Fitting a small helical binder to MraZ

The problem at this site is to cover greasy side chains while satisfying the charged and polar groups around them. Our target, the bacterial transcriptional regulator MraZ, presents leucines and phenylalanines bordered by lysines, asparagines and acidic residues. Against it we set a 71-residue minibinder. Every structure and every change in binding here is computed, and none is measured at the bench.

Target sequence: MLIGEFRHNLDPKGRITIPSKFRDDLSVFVMTKGLDNCLFLYPKDQWEKIEDKLKELPMTNKAVRSFVRTFFSGAVDCVLDKQGRVLIAENLRDYASLEDKCVIIGLSNRAEVWSEDNWNKYNEEEALSYEELAEKMSELGI

Starting binder: MSEEETKEIVPFIAKKTGLVSPEDAEIFAKMDIKQKVKALKIIKKRTSNPKKKKVAEVLISLLEEEIKKQQ

Modelled complex:
Amino acid sequence: MLIGEFRHNLDPKGRITIPSKFRDDLSVFVMTKGLDNCLFLYPKDQWEKIEDKLKELPMTNKAVRSFVRTFFSGAVDCVLDKQGRVLIAENLRDYASLEDKCVIIGLSNRAEVWSEDNWNKYNEEEALSYEELAEKMSELGI
Amino acid sequence: MSEEETKEIVPFIAKKTGLVSPEDAEIFAKMDIKQKVKALKIIKKRTSNPKKKKVAEVLISLLEEEIKKQQ
């Protein structure tokens, strides 16, 4: 079950330990770039659902092609080692600013890996934006 | 793309990419097409993140094409 927040450090070789609670769902998974300078970890079955849905997009649309290229860029298949660790490639570590202290969170259909600094910034900014967005949606009668 | 396909894929992508939070995903999915466009334009305007802008743009494009077909 991908639920919870866990703190682990990146080791000197660029590996991170996946929380034991997540290992059944993340025995085989895809690691991708997230939207907020973090990494997304999709269980393989969830990734396959995403791939199938993206095939429905009209590839004649320029915005669609740009989105698909961006979304699949840097995606890699991953398997945990015997100690429940995964190597994070240097380009993905650079994208997410992963150097030492990391936060791993579960969001039901995916997990996310954040640097501790980026996670703290995200939570500060999101709290302010969430209230404003909720106000706008209320004005739309939602 | 058909109207049915658009109605399914837009909320799916918004949720799976993380453009909308898990808490907001149900609310977003229940919006009508014009409400979805307005919400996405708000997200696009508010964010400084170019990846979020790009996801919002593609979803807006799909929805606006569907609106044109209904005119």
């Amino acid at each position: 079950m991908l639920i919870g927040e866990f703190r682990h450090n990146l080791d000197p070789k660029g590996r991170i330990t996946i929380p034991s609670k997540f290992r059944d769902d993340l025995s085989v998974f895809v690691m991708t770039k997230g939207l907020d300078n973090c990494l997304f970890l999709y269980p393989k079955d969830q990734w396959e659902k995403i791939e199938d849905k993206l095939k429905e997009l009209p590839m004649t649309n320029k915005a669609v092609r740009s989105f698909v290229r961006t979304f699949f860029s840097g995606a890699v298949d991953c398997v945990l080692d015997k100690q429940g660790r995964v190597l994070i490639a240097e380009n993905l570590r650079d994208y997410a600013s992963l150097e030492d202290k990391c936060v791993i969170i579960g969001l039901s259909n995916r997990a996310e890996v954040w640097s501790e600094d980026n996670w703290n910034k995200y939570n500060e900014e999101e709290a302010l934006s969430y209230e404003e967005l909720a106000e706008k949606m209320s004005e739309l009668g939602i | 793309m058909s109207e049915e396909e658009t109605k399914e894929i837009v909320p799916f992508i918004a949720k799976k990419t993380g453009l909308v939070s898990p808490e907001d995903a149900e609310i977003f999915a229940k919006m009508d097409i014009k409400q979805k466009v307005k919400a996405l334009k708000i997200i696009k305007k508010r964010t400084s993140n170019p990846k979020k802008k790009k996801v919002a743009e593609v979803l807006i494009s799909l929805l606006e094409e569907e609106i044109k077909k209904q005119q």

All substitutions are in the binder, and each variant is built on and compared with the running best, initially this starting design.

Variant 1. E8D+L19Y greatly weakens predicted binding. The binder's Glu8, in helix 1, forms a salt bridge with target Lys53, and its loop residue Leu19 just brushes target Leu35. Aspartate shortens the acid's reach, while tyrosine adds bulk and a hydroxyl. The variant has no reliable pose, so we cannot see which matters.

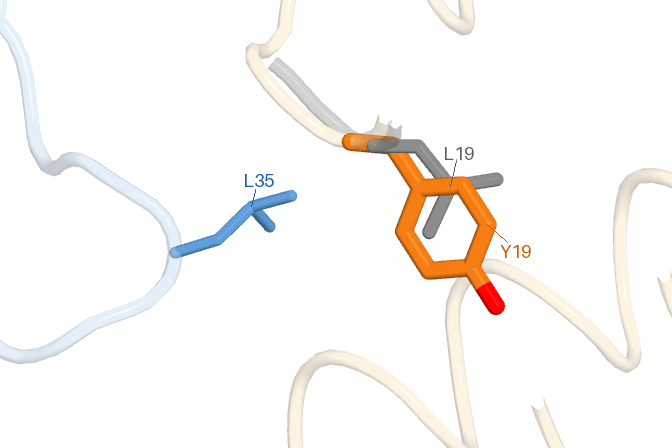
L19Y beside target Leu35, with the old side chain gray, the new one orange and target residues blue. In every panel, a dashed line is a polar contact in that particular model; some don't hold up in repeat predictions, and the text doesn't count them.

Variant 2. For I9D+K52F, predicted affinity worsens sharply, and the pose is uncertain. Binder Ile9 lies against target Lys53 and Leu57, while binder Lys52, in helix 4, covers target Leu35 and pairs with Asp36. Putting a charge on a greasy contact and removing a salt bridge could each be costly.

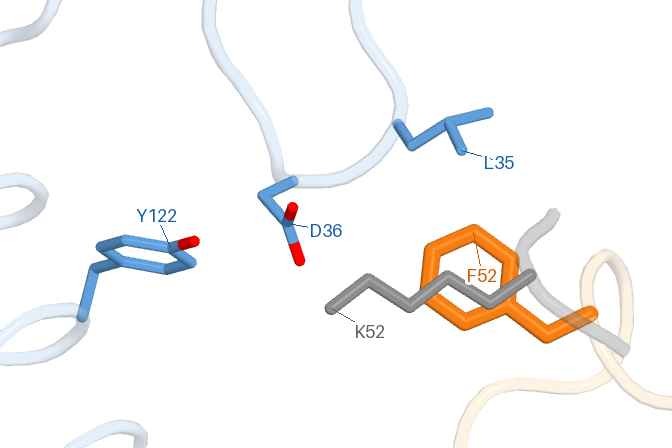
K52F laid onto the earlier design's pose, near target Leu35, Asp36 and Tyr122.

Variant 3. Q35E+V58I sends predicted affinity down, with no dependable pose. Binder Gln35, in helix 3, hydrogen-bonds to the backbone of target Leu140, and glutamate lacks its amide donor. Binder Val58 nestles against target Ala63, Val64 and Phe67, where isoleucine may be too large.

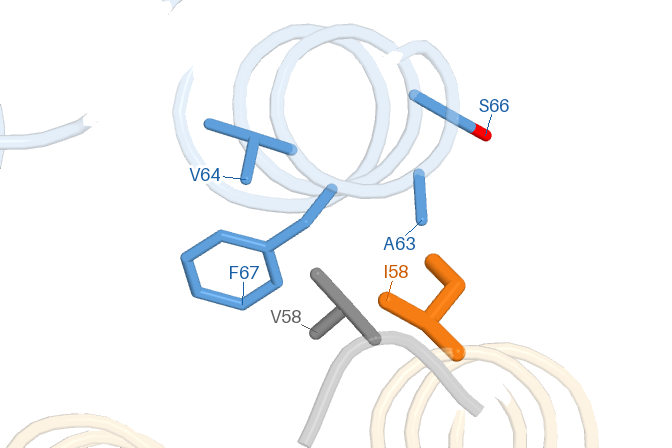
V58I among target Ala63, Val64, Ser66 and Phe67.

Variant 4. With A39I+R46E, the binder is predicted to grip far worse. In helix 3, its Ala39 grazes target Leu140 and its Arg46 pairs with target Glu132. Reversing that charge would set acid against acid, a plausible penalty, though without a trustworthy pose we cannot clear the branched isoleucine.

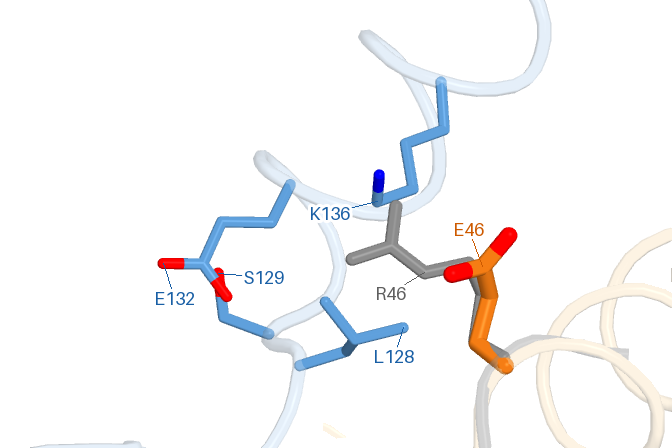
R46E near target Leu128, Ser129, Glu132 and Lys136.

Variant 5. Following F12L+K15R+E65V, the binder is expected to bind much more weakly. Its Phe12 rests on target Ile50 and Lys53, its Lys15 makes a backbone hydrogen bond to target Arg110, and its Glu65 hydrogen-bonds to target Asn61. Arginine keeps the charge, but leucine offers less surface and valine no polar group. No clear pose emerges to separate these effects.

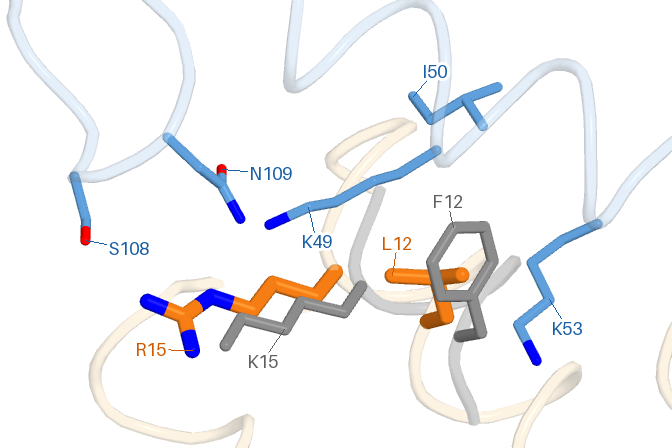
F12L+K15R near target Lys49, Ile50, Lys53, Ser108 and Asn109.

Variant 6. E8M+L62S leaves predicted binding far weaker than in the running best, and the pose unresolved. Methionine cannot keep Glu8's salt bridge to target Lys53. Serine, small and polar, probably gives up the nonpolar contact between binder Leu62, in helix 4, and target Pro58.

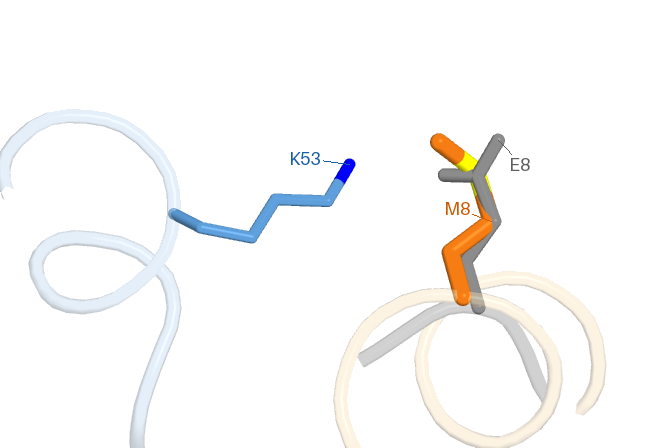
E8M laid onto the earlier design's pose, beside target Lys53.

Variant 7. For Q35E+L62F, modelled affinity worsens greatly, again without a reliable pose. The binder loses the amide facing target Leu140 and now presents a rigid ring toward target Pro58. Both variants with Glu35 fare poorly, but each has a second substitution, so the blame stays shared.

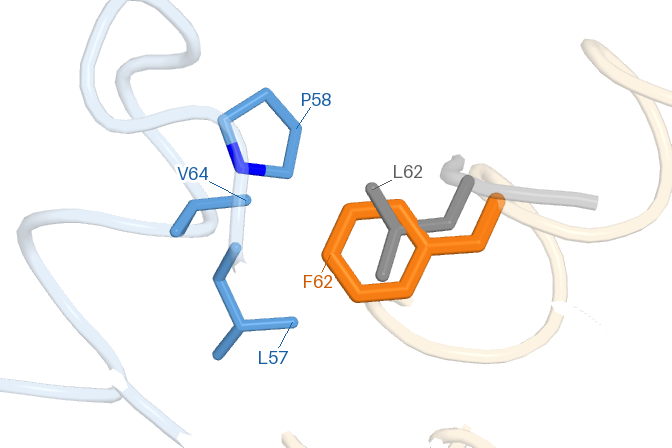
L62F near target Leu57, Pro58 and Val64.

Variant 8. E8D+A39L leaves predicted affinity about flat. Binder Asp8 only grazes target Lys53, losing the salt bridge, and binder Val55 slips off target Leu35. Meanwhile the new Leu39 reaches target Leu133 and Met137. Either gains offset losses or neither matters much. Since Asp8 is tolerated here, suspicion in variant 1 shifts toward Tyr19. We keep the starting design.

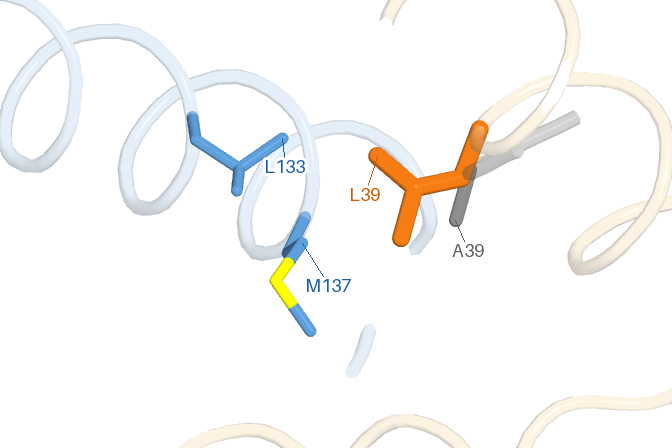
A39L beside target Leu133 and Met137.

Variant 9. With I9A+D24H, the predicted grip is worse and the pose doubtful. Alanine trims away most of the side chain that meets target Lys53 and Leu57. Histidine replaces binder Asp24, in helix 2, which scarcely reaches target Tyr130 and Leu133. Both replacements of Ile9 sacrifice nonpolar surface, a possible common cause.

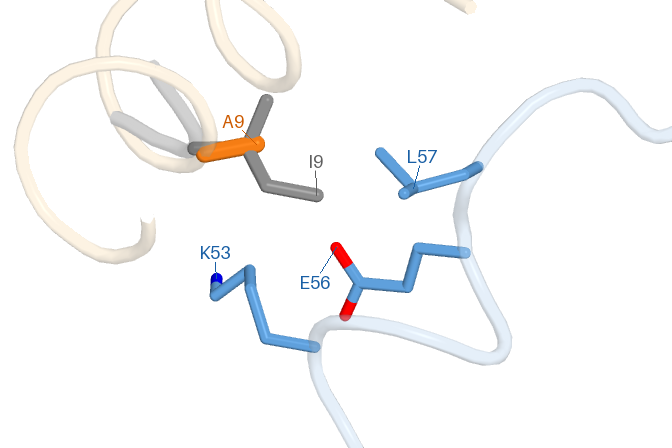
I9A near target Lys53, Glu56 and Leu57.

Variant 10. Following K51R+E65R, the binder is predicted to bind more weakly. Its Lys51 lies along target Leu35 and Tyr95, where arginine's broad tip may fit less well, and Arg65 reverses the charge facing target Asn61. With no convincing pose, the cause stays open.

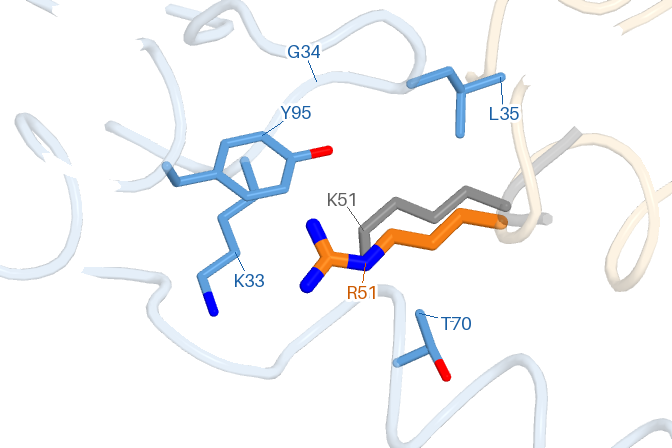
K51R laid onto the earlier design's pose, near target Lys33, Leu35, Thr70 and Tyr95.

Variant 11. E23R+D24K improves predicted binding. These helix 2 acids make little contact, whereas binder Arg23 now lies against target Tyr130, and Lys24 pairs with target Glu126 while touching Tyr130 and Leu133. Long, positive side chains seem to suit a patch with both an acid and nonpolar surface. Elsewhere, binder Lys16 gains target Asn109 and binder Ile27 loses target Ile142. We carry both substitutions forward.

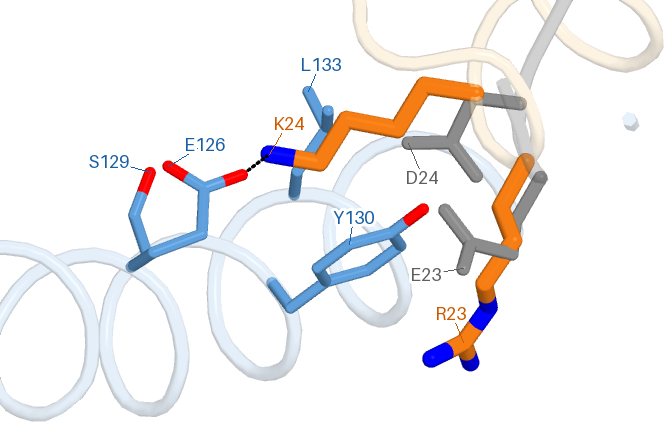
E23R+D24K near target Glu126, Ser129, Tyr130 and Leu133.

Variant 12. For I27M+E57K, predicted affinity worsens. Binder Ile27, in helix 2, sits on target Met137, but the more flexible methionine finds no steady partner. Binder Lys57 also loses Glu57's glancing contact with target Ala63. Binder Arg46 gains packing on target Glu132, apparently too little to compensate.

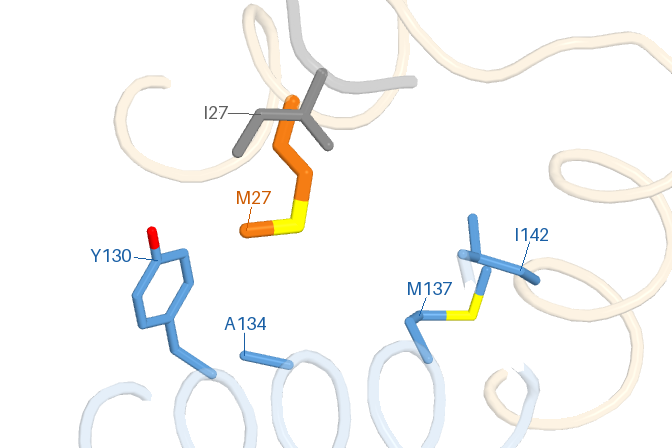
I27M near target Tyr130, Ala134, Met137 and Ile142.

Variant 13. I27M+K54L brings computed affinity down. This time binder Met27 keeps contact with target Met137. In helix 4, Leu54 trades Lys54's hydrogen bonds to target Ser66 and Thr70 for packing against Ser66 and Phe67. Binder Ile9 loses target Lys53, and binder Glu65 its bond to Asn61. Methionine is common to this setback and the last, though its contacts do not explain both.

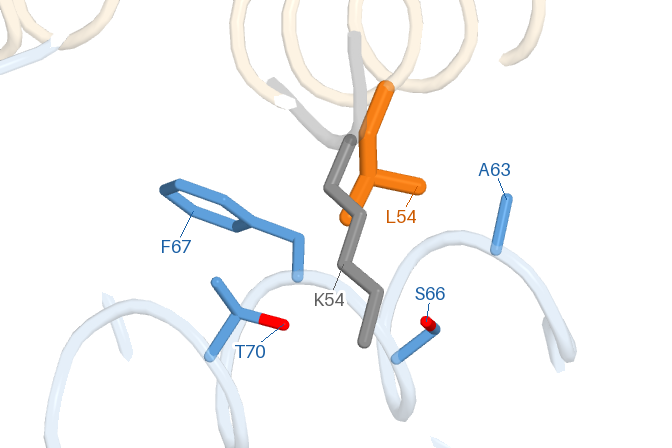
K54L among target Ala63, Ser66, Phe67 and Thr70.

Variant 14. With K16N+T17V+K54L, the binder is predicted to grip better. In helix 1, Asn16 keeps Lys16's contacts with target Tyr42, Gln46 and Ile50 and adds a hydrogen bond to Asn109. Val17 replaces threonine's hydroxyl with a methyl against target Phe67 and Phe71, plausibly a better match. Binder Leu54 meets target Ala63, Ser66 and Phe67. The gain comes despite binder Met1 leaving target Pro58 and Glu65 losing its bond to Asn61. All three substitutions go forward, sharing the credit.

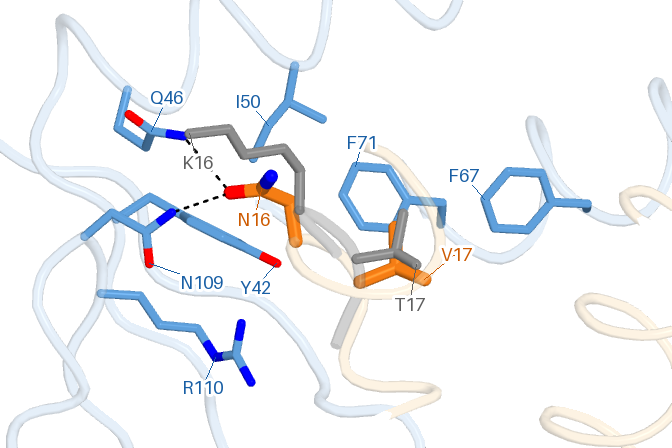
K16N+T17V near target Tyr42, Gln46, Ile50, Phe67, Phe71 and Asn109.

Variant 15. Following V17L+S61V, the binder is expected to bind more strongly. Its Leu17 stays on target Phe67 and Phe71, perhaps filling the space more fully, while Val61 gives up serine's hydrogen bond to target Asn61. Binder Met1, Asn49 and Lys51 pick up target Pro58, Tyr95 and Lys33, respectively; binder Ile13, Asn16 and Leu54 lose Phe67, Gln46 and Ala63. The interface seems to resettle, and both substitutions join the running best.

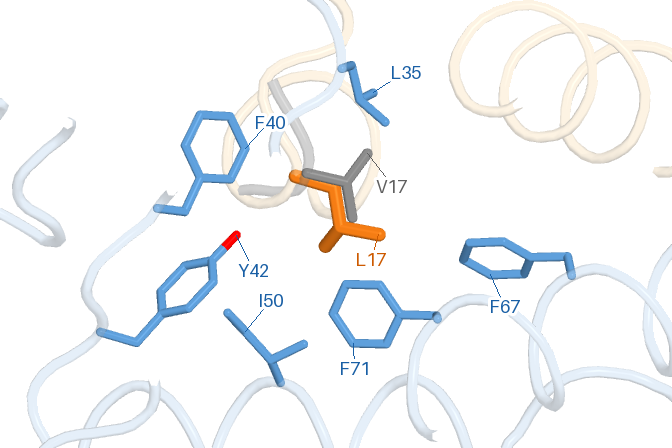
V17L among target Leu35, Phe40, Tyr42, Ile50, Phe67 and Phe71.

Variant 16. N16I+L62Y greatly weakens predicted binding. Binder Ile16 packs against target Tyr42, Ile50 and Asn109 and bonds through the backbone to Tyr42 and Arg110, but loses the hydrogen bond to Asn109. Binder Tyr62 spreads over target Leu57 and Pro58, while binder Met1, Glu8 and Ile13 lose their hold on Pro58, Lys53 and Leu57. The ring may be crowding helix 1, or the polar pocket may resist isoleucine.

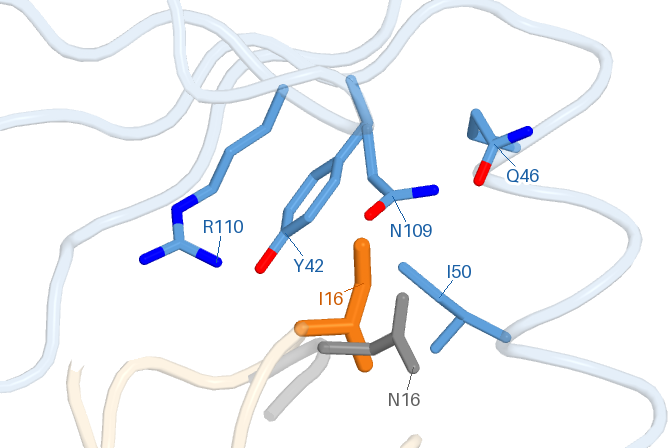
N16I among target Tyr42, Gln46, Ile50, Asn109 and Arg110.

The best design overall is variant 15, which carries K16N+T17L+E23R+D24K+K54L+S61V. Its modelled interface is confident, and it is predicted to bind far better than the starting design.

Final binder: MSEEETKEIVPFIAKNLGLVSPRKAEIFAKMDIKQKVKALKIIKKRTSNPKKKLVAEVLIVLLEEEIKKQQ

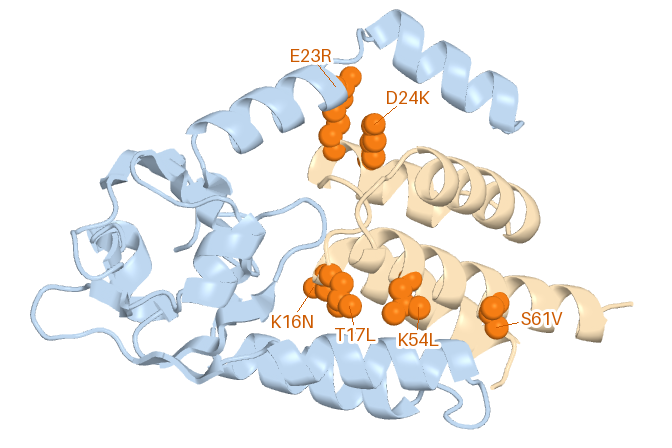
The final complex, with the target pale blue, the binder pale orange and side chains that differ from the start as orange spheres.

So what does MraZ want? The predictions favor an aliphatic core, with binder Leu17 on target Phe67 and Phe71, and binder Leu54, Val55 and Val58 gathered around Phe67. Binder Ile9, Phe12 and Ile13 cover the stretch from target Ile50 to Leu57, binder Leu62 meets target Pro58, and binder Ile27 meets target Met137.

Around that core, they favor matched polar groups on the binder: asparagine at 16 for target Asn109, lysine at 24 for target Glu126, and lysine at 52 for target Asp36. Arg23 arrives with Lys24, but its own contact does not persist in the final model. The hydrogen bonds to target Ser66, Thr70 and Asn61 appear dispensable.

The predictions argue against small or charged residues at binder position 9, methionine at 27, acids at 35 and 46, serine or aromatic rings at 62, and probably tyrosine at 19. Because substitutions always come in groups, these remain inferences about the individual positions.